Binder variants against an alphaproteobacterial HIT family hydrolase

The binder covered a largely hydrophobic surface of its target, a HIT family hydrolase from Alphaproteobacteria, where a short helix, a strand and several loops met within a rim of charged residues. All structures and effects on binding were computed, not measured.

Target sequence: MTYDPTNIFAKILKGELPCHKVYEDDTALVMLDIFPQSKGHTLVIPKAPSRNLLDADPAALSAVMPLVQRVAKALQTVTKADGIRLAQFNEAPAGQTVFHLHFHLIPAYEGTAFGAHASGRADDAELAQLAKDLAAVL

Starting binder sequence: SRIERLLDQFAGAERERDQVRIMEQIAREAIRMTKIYKKAGEKEKLRRYLTFVEAELRRQVAERGLPAVRTHIEYLFLFIKKNR

The two are predicted to dock like this:
Amino acid sequence: MTYDPTNIFAKILKGELPCHKVYEDDTALVMLDIFPQSKGHTLVIPKAPSRNLLDADPAALSAVMPLVQRVAKALQTVTKADGIRLAQFNEAPAGQTVFHLHFHLIPAYEGTAFGAHASGRADDAELAQLAKDLAAVL
Amino acid sequence: SRIERLLDQFAGAERERDQVRIMEQIAREAIRMTKIYKKAGEKEKLRRYLTFVEAELRRQVAERGLPAVRTHIEYLFLFIKKNR
Repeated sequence: MTYDPTNIFAKILKGELPCHKVYEDDTALVMLDIFPQSKGHTLVIPKAPSRNLLDADPAALSAVMPLVQRVAKALQTVTKADGIRLAQFNEAPAGQTVFHLHFHLIPAYEGTAFGAHASGRADDAELAQLAKDLAAVL
Repeated sequence: SRIERLLDQFAGAERERDQVRIMEQIAREAIRMTKIYKKAGEKEKLRRYLTFVEAELRRQVAERGLPAVRTHIEYLFLFIKKNR
């Protein structure tokens, strides 16, 4: 149960794999999920090399939560979401599939179930525009 | 080739833990080979290489679903799109 620095999000943080970046500072990267559960599904990825909540430094967790809040508010403004689900998973049985700590911000829209858009792999041009719109209000 | 061995191992990986580990190795190898082909100016070899990797992974997703590594695969597909 140790941190493996070869994970996909570590590669994205190092610039080895691309993403649809929304915002970045010294503590975190914010990017759109390319396999979203809903329009605007966004990830906040702390740069600290933590596997998940169970091994994370409490100070680092405290430092990132204001950014999580800012991104959630920006999502409501840009997507007109009726609600925002915040999720974080710890280990595979709980739903973790990338073993670098990340917070999901998943917009919810009245009358639309998560995944109901047949939204599998999202369109890259739409993600690029959405990333620009979110960046403008952050 | 190394990518072919990894793709074969991936095809046989039934446990999600093994799927994740091998998929991360596939991504690393694809990144490494892309750098090599670009440095050598081998644009057509790079295109064929990345097209092969993409085709194999799309086939396996279609056959197996692979929910544990779908995010991994989609970020590699974005990489392939940008480098092919």

The 84-residue minibinder met this surface with two helices. From helix 4, Y75 reached in among target I12, C19, M31 and I34, L78 and F79 covered the target loop from L17 to C19, and E74 paired with target R121. From helix 2, I31 lay against target K11, E16 and L17. Each step was made from, and compared with, the running best, initially this design. Edits always refer to binder residues.

1. E74Q, in helix 4, was predicted to be deleterious. Glutamine still touched target I34 and R121, but lost the salt bridge to R121 and the contact with target F35. Because the two side chains are similar in size, the missing negative charge was the likely cause.

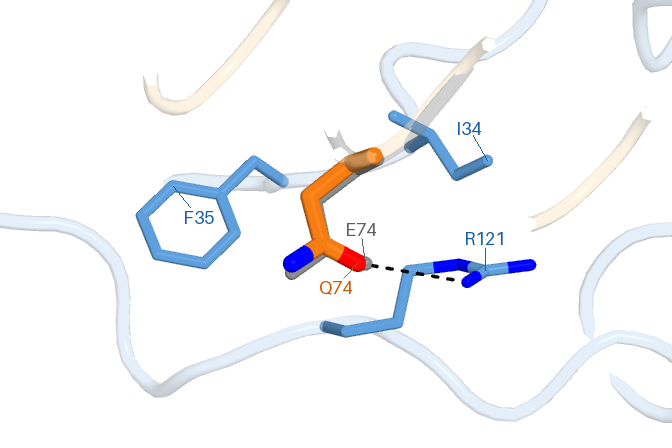
E74Q beside target I34, F35 and R121, with the old side chain gray, the new one orange and target residues blue. In every panel, a dashed line is a polar contact in that particular model; some don't hold up in repeat predictions, and the text doesn't count them.

2. F79I, in helix 4, ranked far lower. Phenylalanine had rested on target L17 and P18, whereas the variant could not be placed reliably. A shorter, branched side chain may have been unable to cover this loop as the flat ring did.

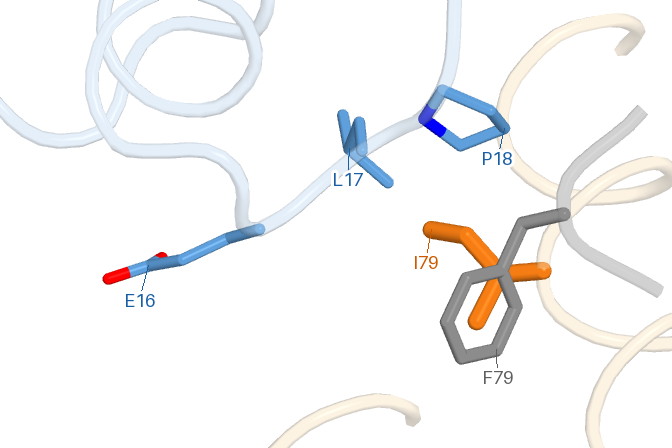
F79I with target E16, L17 and P18.

3. Y75H+L78N was expected to reduce affinity greatly. Y75 had occupied the hydrophobic patch and hydrogen-bonded to the backbone of target L32, while L78 had met target P18 and C19. No dependable binding mode emerged for the variant. More polar side chains probably suited these surfaces poorly, although the effects of the two edits could not be separated.

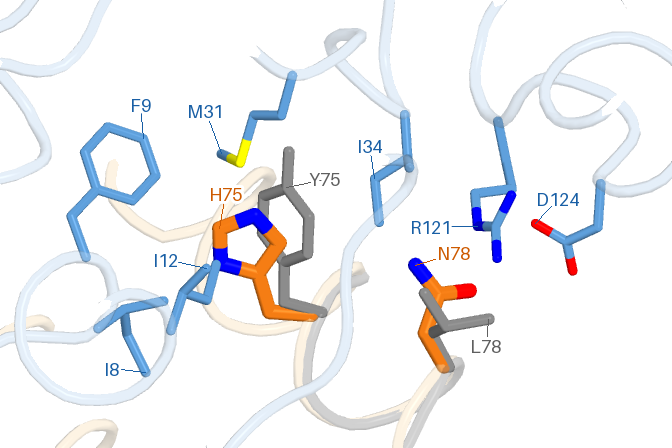
Y75H+L78N laid onto the earlier design's pose, with target residues including I12, M31, I34 and R121.

4. L78V was predicted to be strongly deleterious. Valine kept the contact with target P18 but no longer reached C19, and binder Y75 lost its hydrogen bond to target L32. As valine is also hydrophobic, the position seemed to need length as well, and valine's lower helix propensity may have added to the cost.

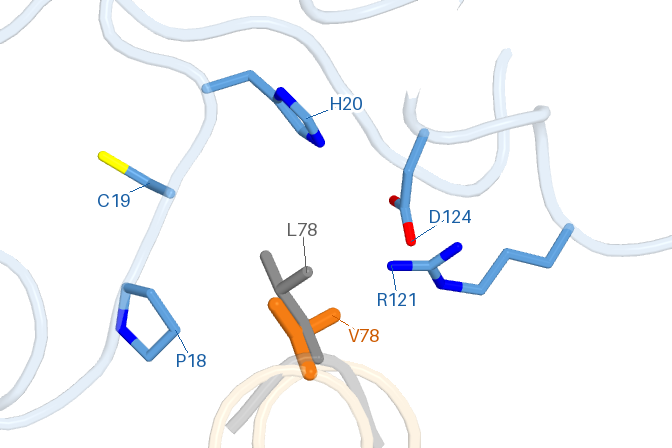
L78V near target P18, C19, H20, R121 and D124.

5. The helix 4 pair H72T+Y75W ranked far below the running best. Threonine stayed against target I8 but gave up target V98 and the hydrogen bond to the T97 backbone. Tryptophan spread onto target I8 and P18, yet lost the hydrogen bond to L32. Broader hydrophobic contact apparently did not compensate, though neither edit alone could be blamed.

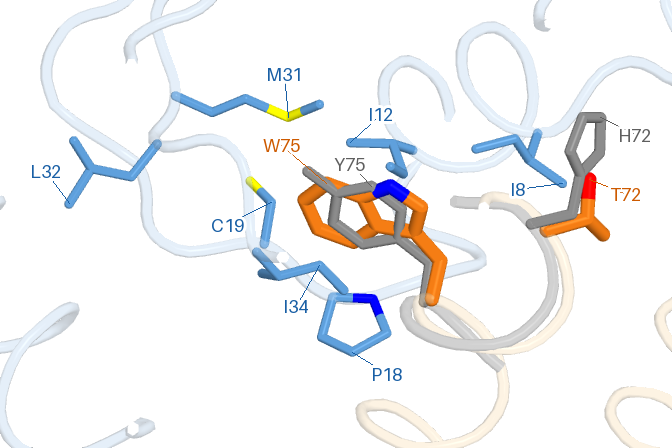
H72T+Y75W among target I8, I12, P18, C19, M31, L32 and I34.

6. A68H, in a binder loop, was predicted to be neutral. Both side chains only grazed target T97, suggesting a peripheral position. Contacts of binder V20 with target F99 and binder H72 with target V98 disappeared at no evident cost.

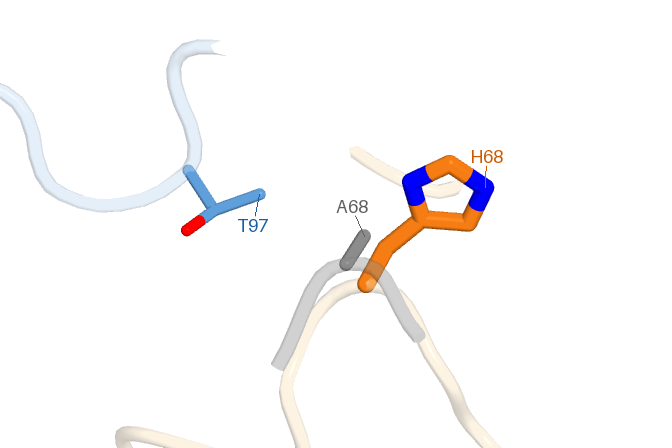
A68H next to target T97.

7. R70K+L78M, in helix 4, was expected to enhance affinity and became the running best. Lysine lay against target F35, as arginine had. Methionine kept target P18 and exchanged C19 for I34 and R121. Elsewhere, binder A27 gained target K11, binder V20 left target F99, and binder H72 lost target V98 and its hydrogen bond to T97. Methionine's flexible reach offered a plausible explanation, but neither edit was tested alone.

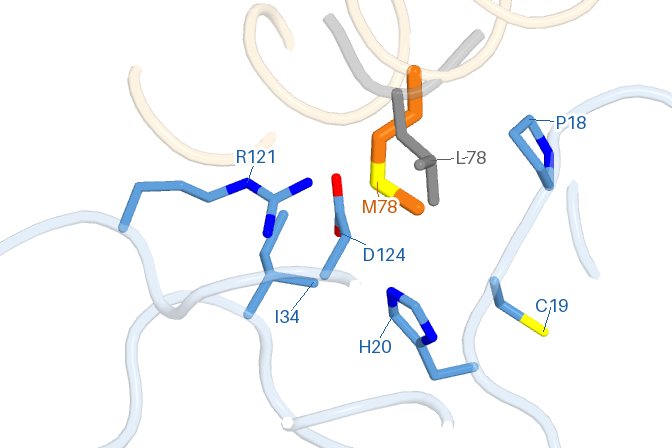
L78M with target P18, C19, H20, I34, R121 and D124.

8. E24R+K82L ranked far lower. In helix 2, arginine replaced a like-charge approach to target D4 with a salt bridge and shifted from target N7 to T6. In helix 4, leucine made fuller contact with target P18. However, binder A27 and I31 both lost target K11, and binder E74 lost target I34. These losses may have outweighed the attractive local changes.

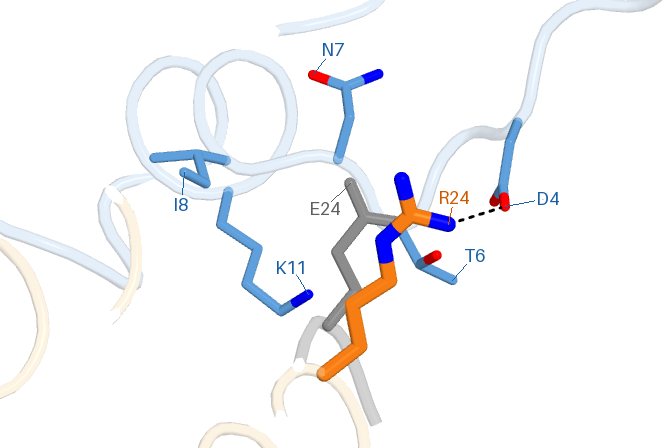
E24R near target D4, T6, N7, I8 and K11.

9. A large reduction in affinity was predicted for I31Q, in helix 2. Glutamine hydrogen-bonded to the backbone of target E16 but gave up isoleucine's packing against K11, E16 and L17, and binder A27 also lost target K11. The polar bond seemed a poor substitute for that nonpolar fit.

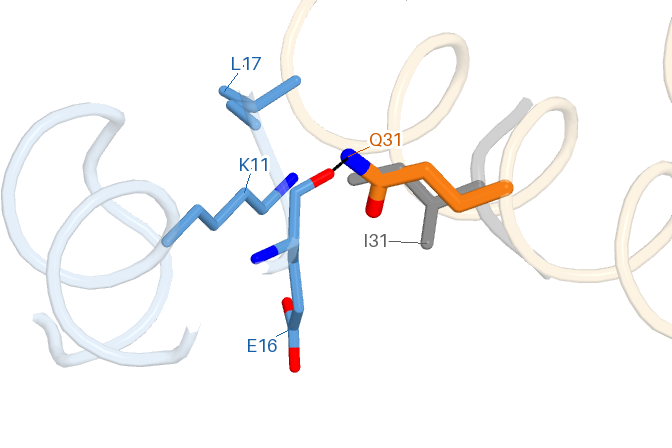
I31Q beside target K11, E16 and L17.

10. K70F+Y75E was predicted to be strongly deleterious. K70 had touched target F35, and Y75 had sat among target I8, I12, C19 and I34. The variant's placement was too uncertain to assign new contacts. Burying a carboxylate in that patch would be costly, although K70F may also have contributed.

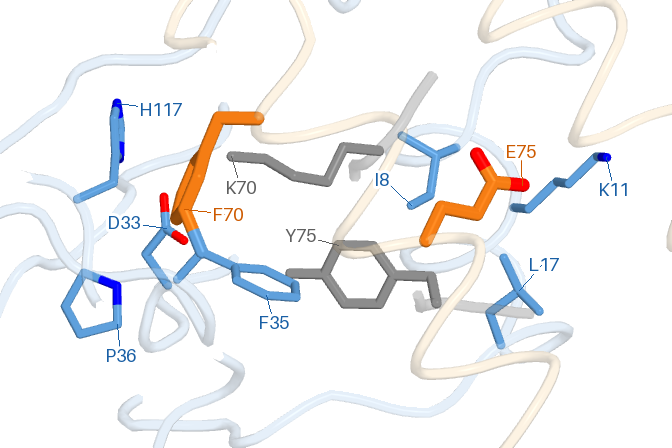
K70F+Y75E with target residues including I8, L17, D33 and F35.

11. R28E+I31S, in helix 2, ranked lower. Glutamate lay against target K11, which arginine had only skimmed, but serine retained little more than a glancing contact with target E16. Loss of hydrophobic bulk at binder position 31 would agree with step 9, though the paired edit left the cause open.

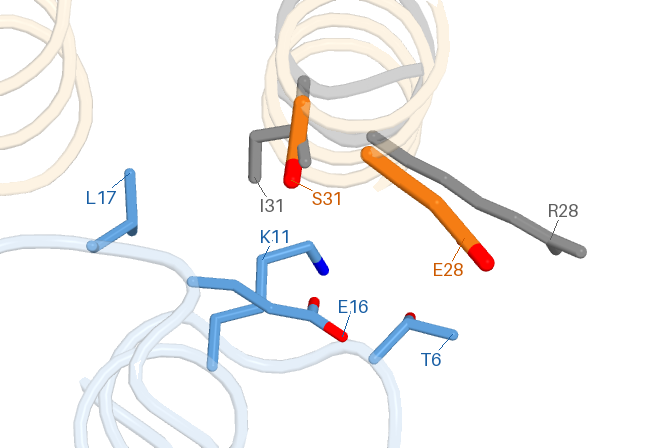
R28E+I31S near target T6, K11, E16 and L17.

12. A27M+R28A, in helix 2, left predicted affinity about the same. Methionine reached target I8 and L17 in place of K11, position 28 remained at the fringe of target K11, and binder E24 lost target N7. The gains and losses may have cancelled.

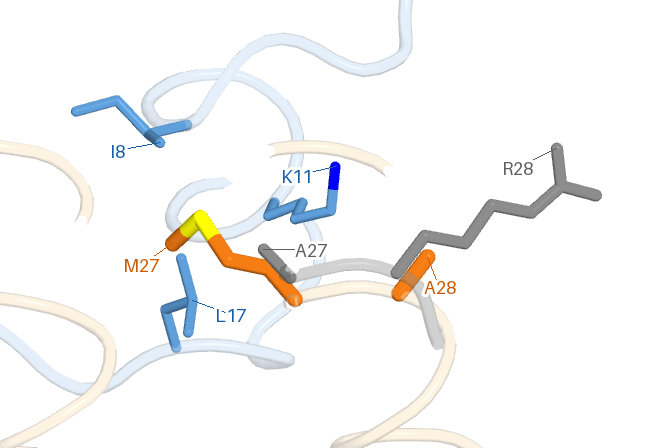
A27M+R28A with target I8, K11 and L17.

13. T71V, in helix 4, ranked level with the running best. Threonine had brushed target I8, F35 and V98, and valine settled against F35. This added nonpolar contact brought no evident advantage.

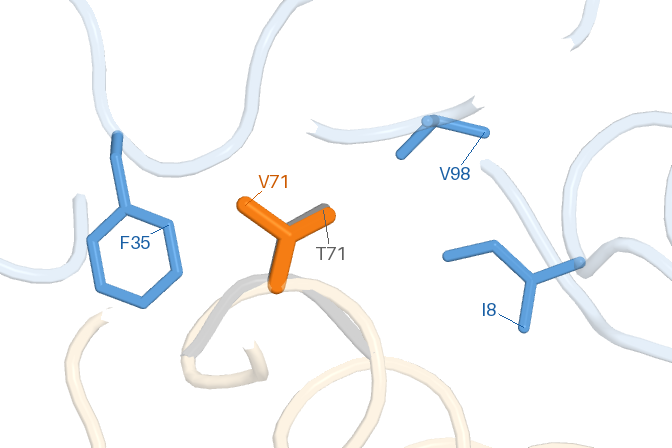
T71V beside target I8, F35 and V98.

14. I31Y was expected to reduce affinity. Tyrosine kept target K11 but lost E16 and L17. Other contacts shifted too: binder R28 gained a salt bridge with target D4 and binder H72 regained its hydrogen bond to target T97, while binder M78 lost target I34. The larger ring appeared to fit less well than compact isoleucine.

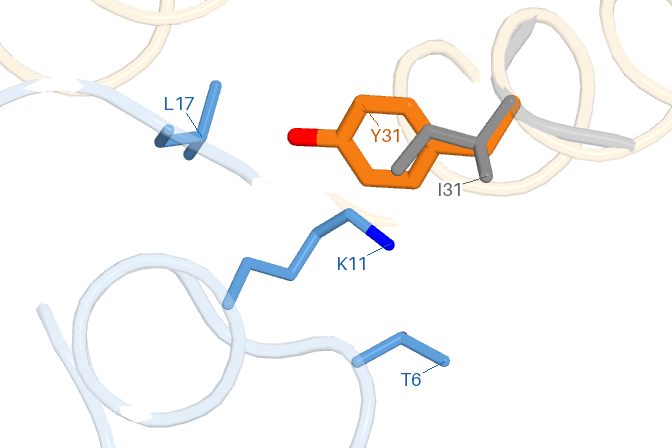
I31Y with target T6, K11 and L17, the old binder laid onto the new pose.

15. E74I ranked far lower. Isoleucine preserved the contacts with target I34, F35 and R121 but could not form the salt bridge. Together with step 1, this pointed to charge as the main contribution of binder E74.

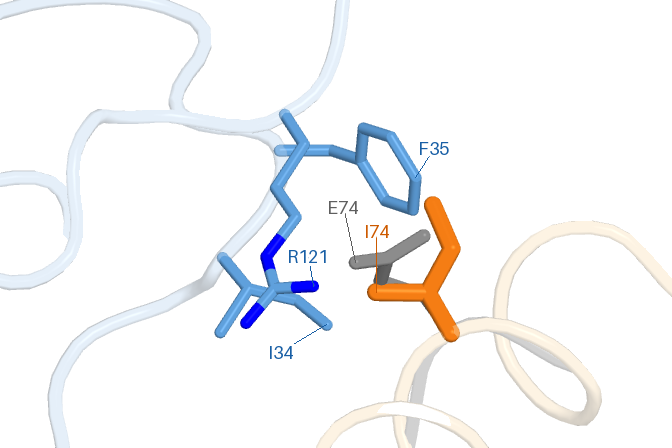
E74I next to target I34, F35 and R121.

16. The prediction for T71D+H72E was neutral. Aspartate met target F35, and glutamate touched target I8 as histidine had. Binder E24 moved away from target D4 and formed a salt bridge with K11, while binder A27 lost that lysine. Both edited positions seemed able to tolerate acidic side chains, at least together.

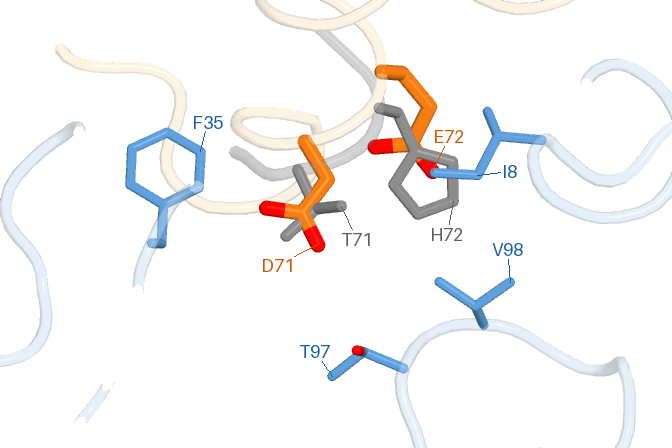
T71D+H72E near target I8, F35, T97 and V98.

17. R28S was predicted to be beneficial and was carried forward. Serine hydrogen-bonded to target K11, which arginine had scarcely contacted. The backbone of binder E24 also bonded to that lysine, and binder H72 recovered its hydrogen bond to the target T97 backbone. Alanine here had been neutral alongside A27M, so the hydroxyl may have mattered more than removal of the positive charge.

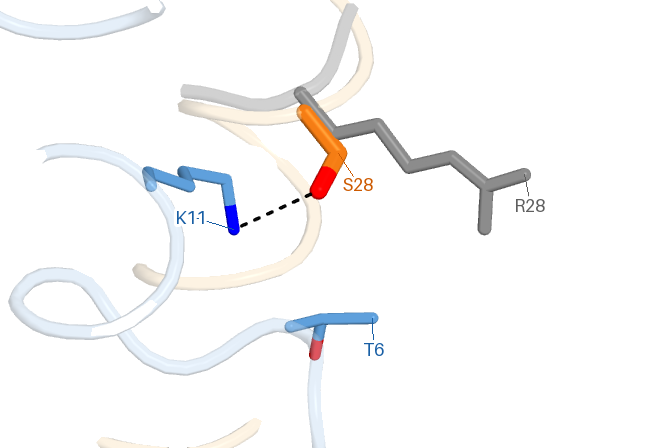
R28S beside target T6 and K11.

The best design overall carried R28S+R70K+L78M. It ranked far higher than the start, and its interface was predicted with confidence.

Final binder sequence: SRIERLLDQFAGAERERDQVRIMEQIASEAIRMTKIYKKAGEKEKLRRYLTFVEAELRRQVAERGLPAVKTHIEYLFMFIKKNR

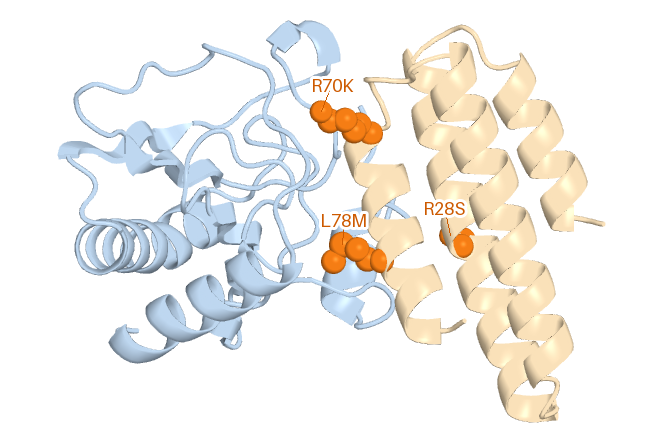
The final complex, with the target pale blue, the binder pale orange and the side chains of R28S+R70K+L78M as orange spheres.

The predictions favored a hydrophobic center on binder helix 4: tyrosine at 75 against target I8, I12, C19 and I34, phenylalanine at 79 against target L17, and a long nonpolar side chain at 78 against target P18, with methionine preferred when paired with lysine at 70. Beside this center, they favored glutamate at binder 74 for its salt bridge to target R121. On helix 2, they favored isoleucine at 31 against target K11, E16 and L17, and serine at 28 as a hydrogen-bond partner for target K11. Binder positions 27, 68 and 71 accepted the substitutions tried without clear gain.

The predictions disfavored removing the charge at binder 74, shortening 78 or 79, and placing polar or bulky aromatic side chains at 31. Every variant that replaced Y75 also ranked far lower, though each carried a second edit. A new salt bridge or hydrogen bond was not favored when it came at the expense of the packing around binder position 31.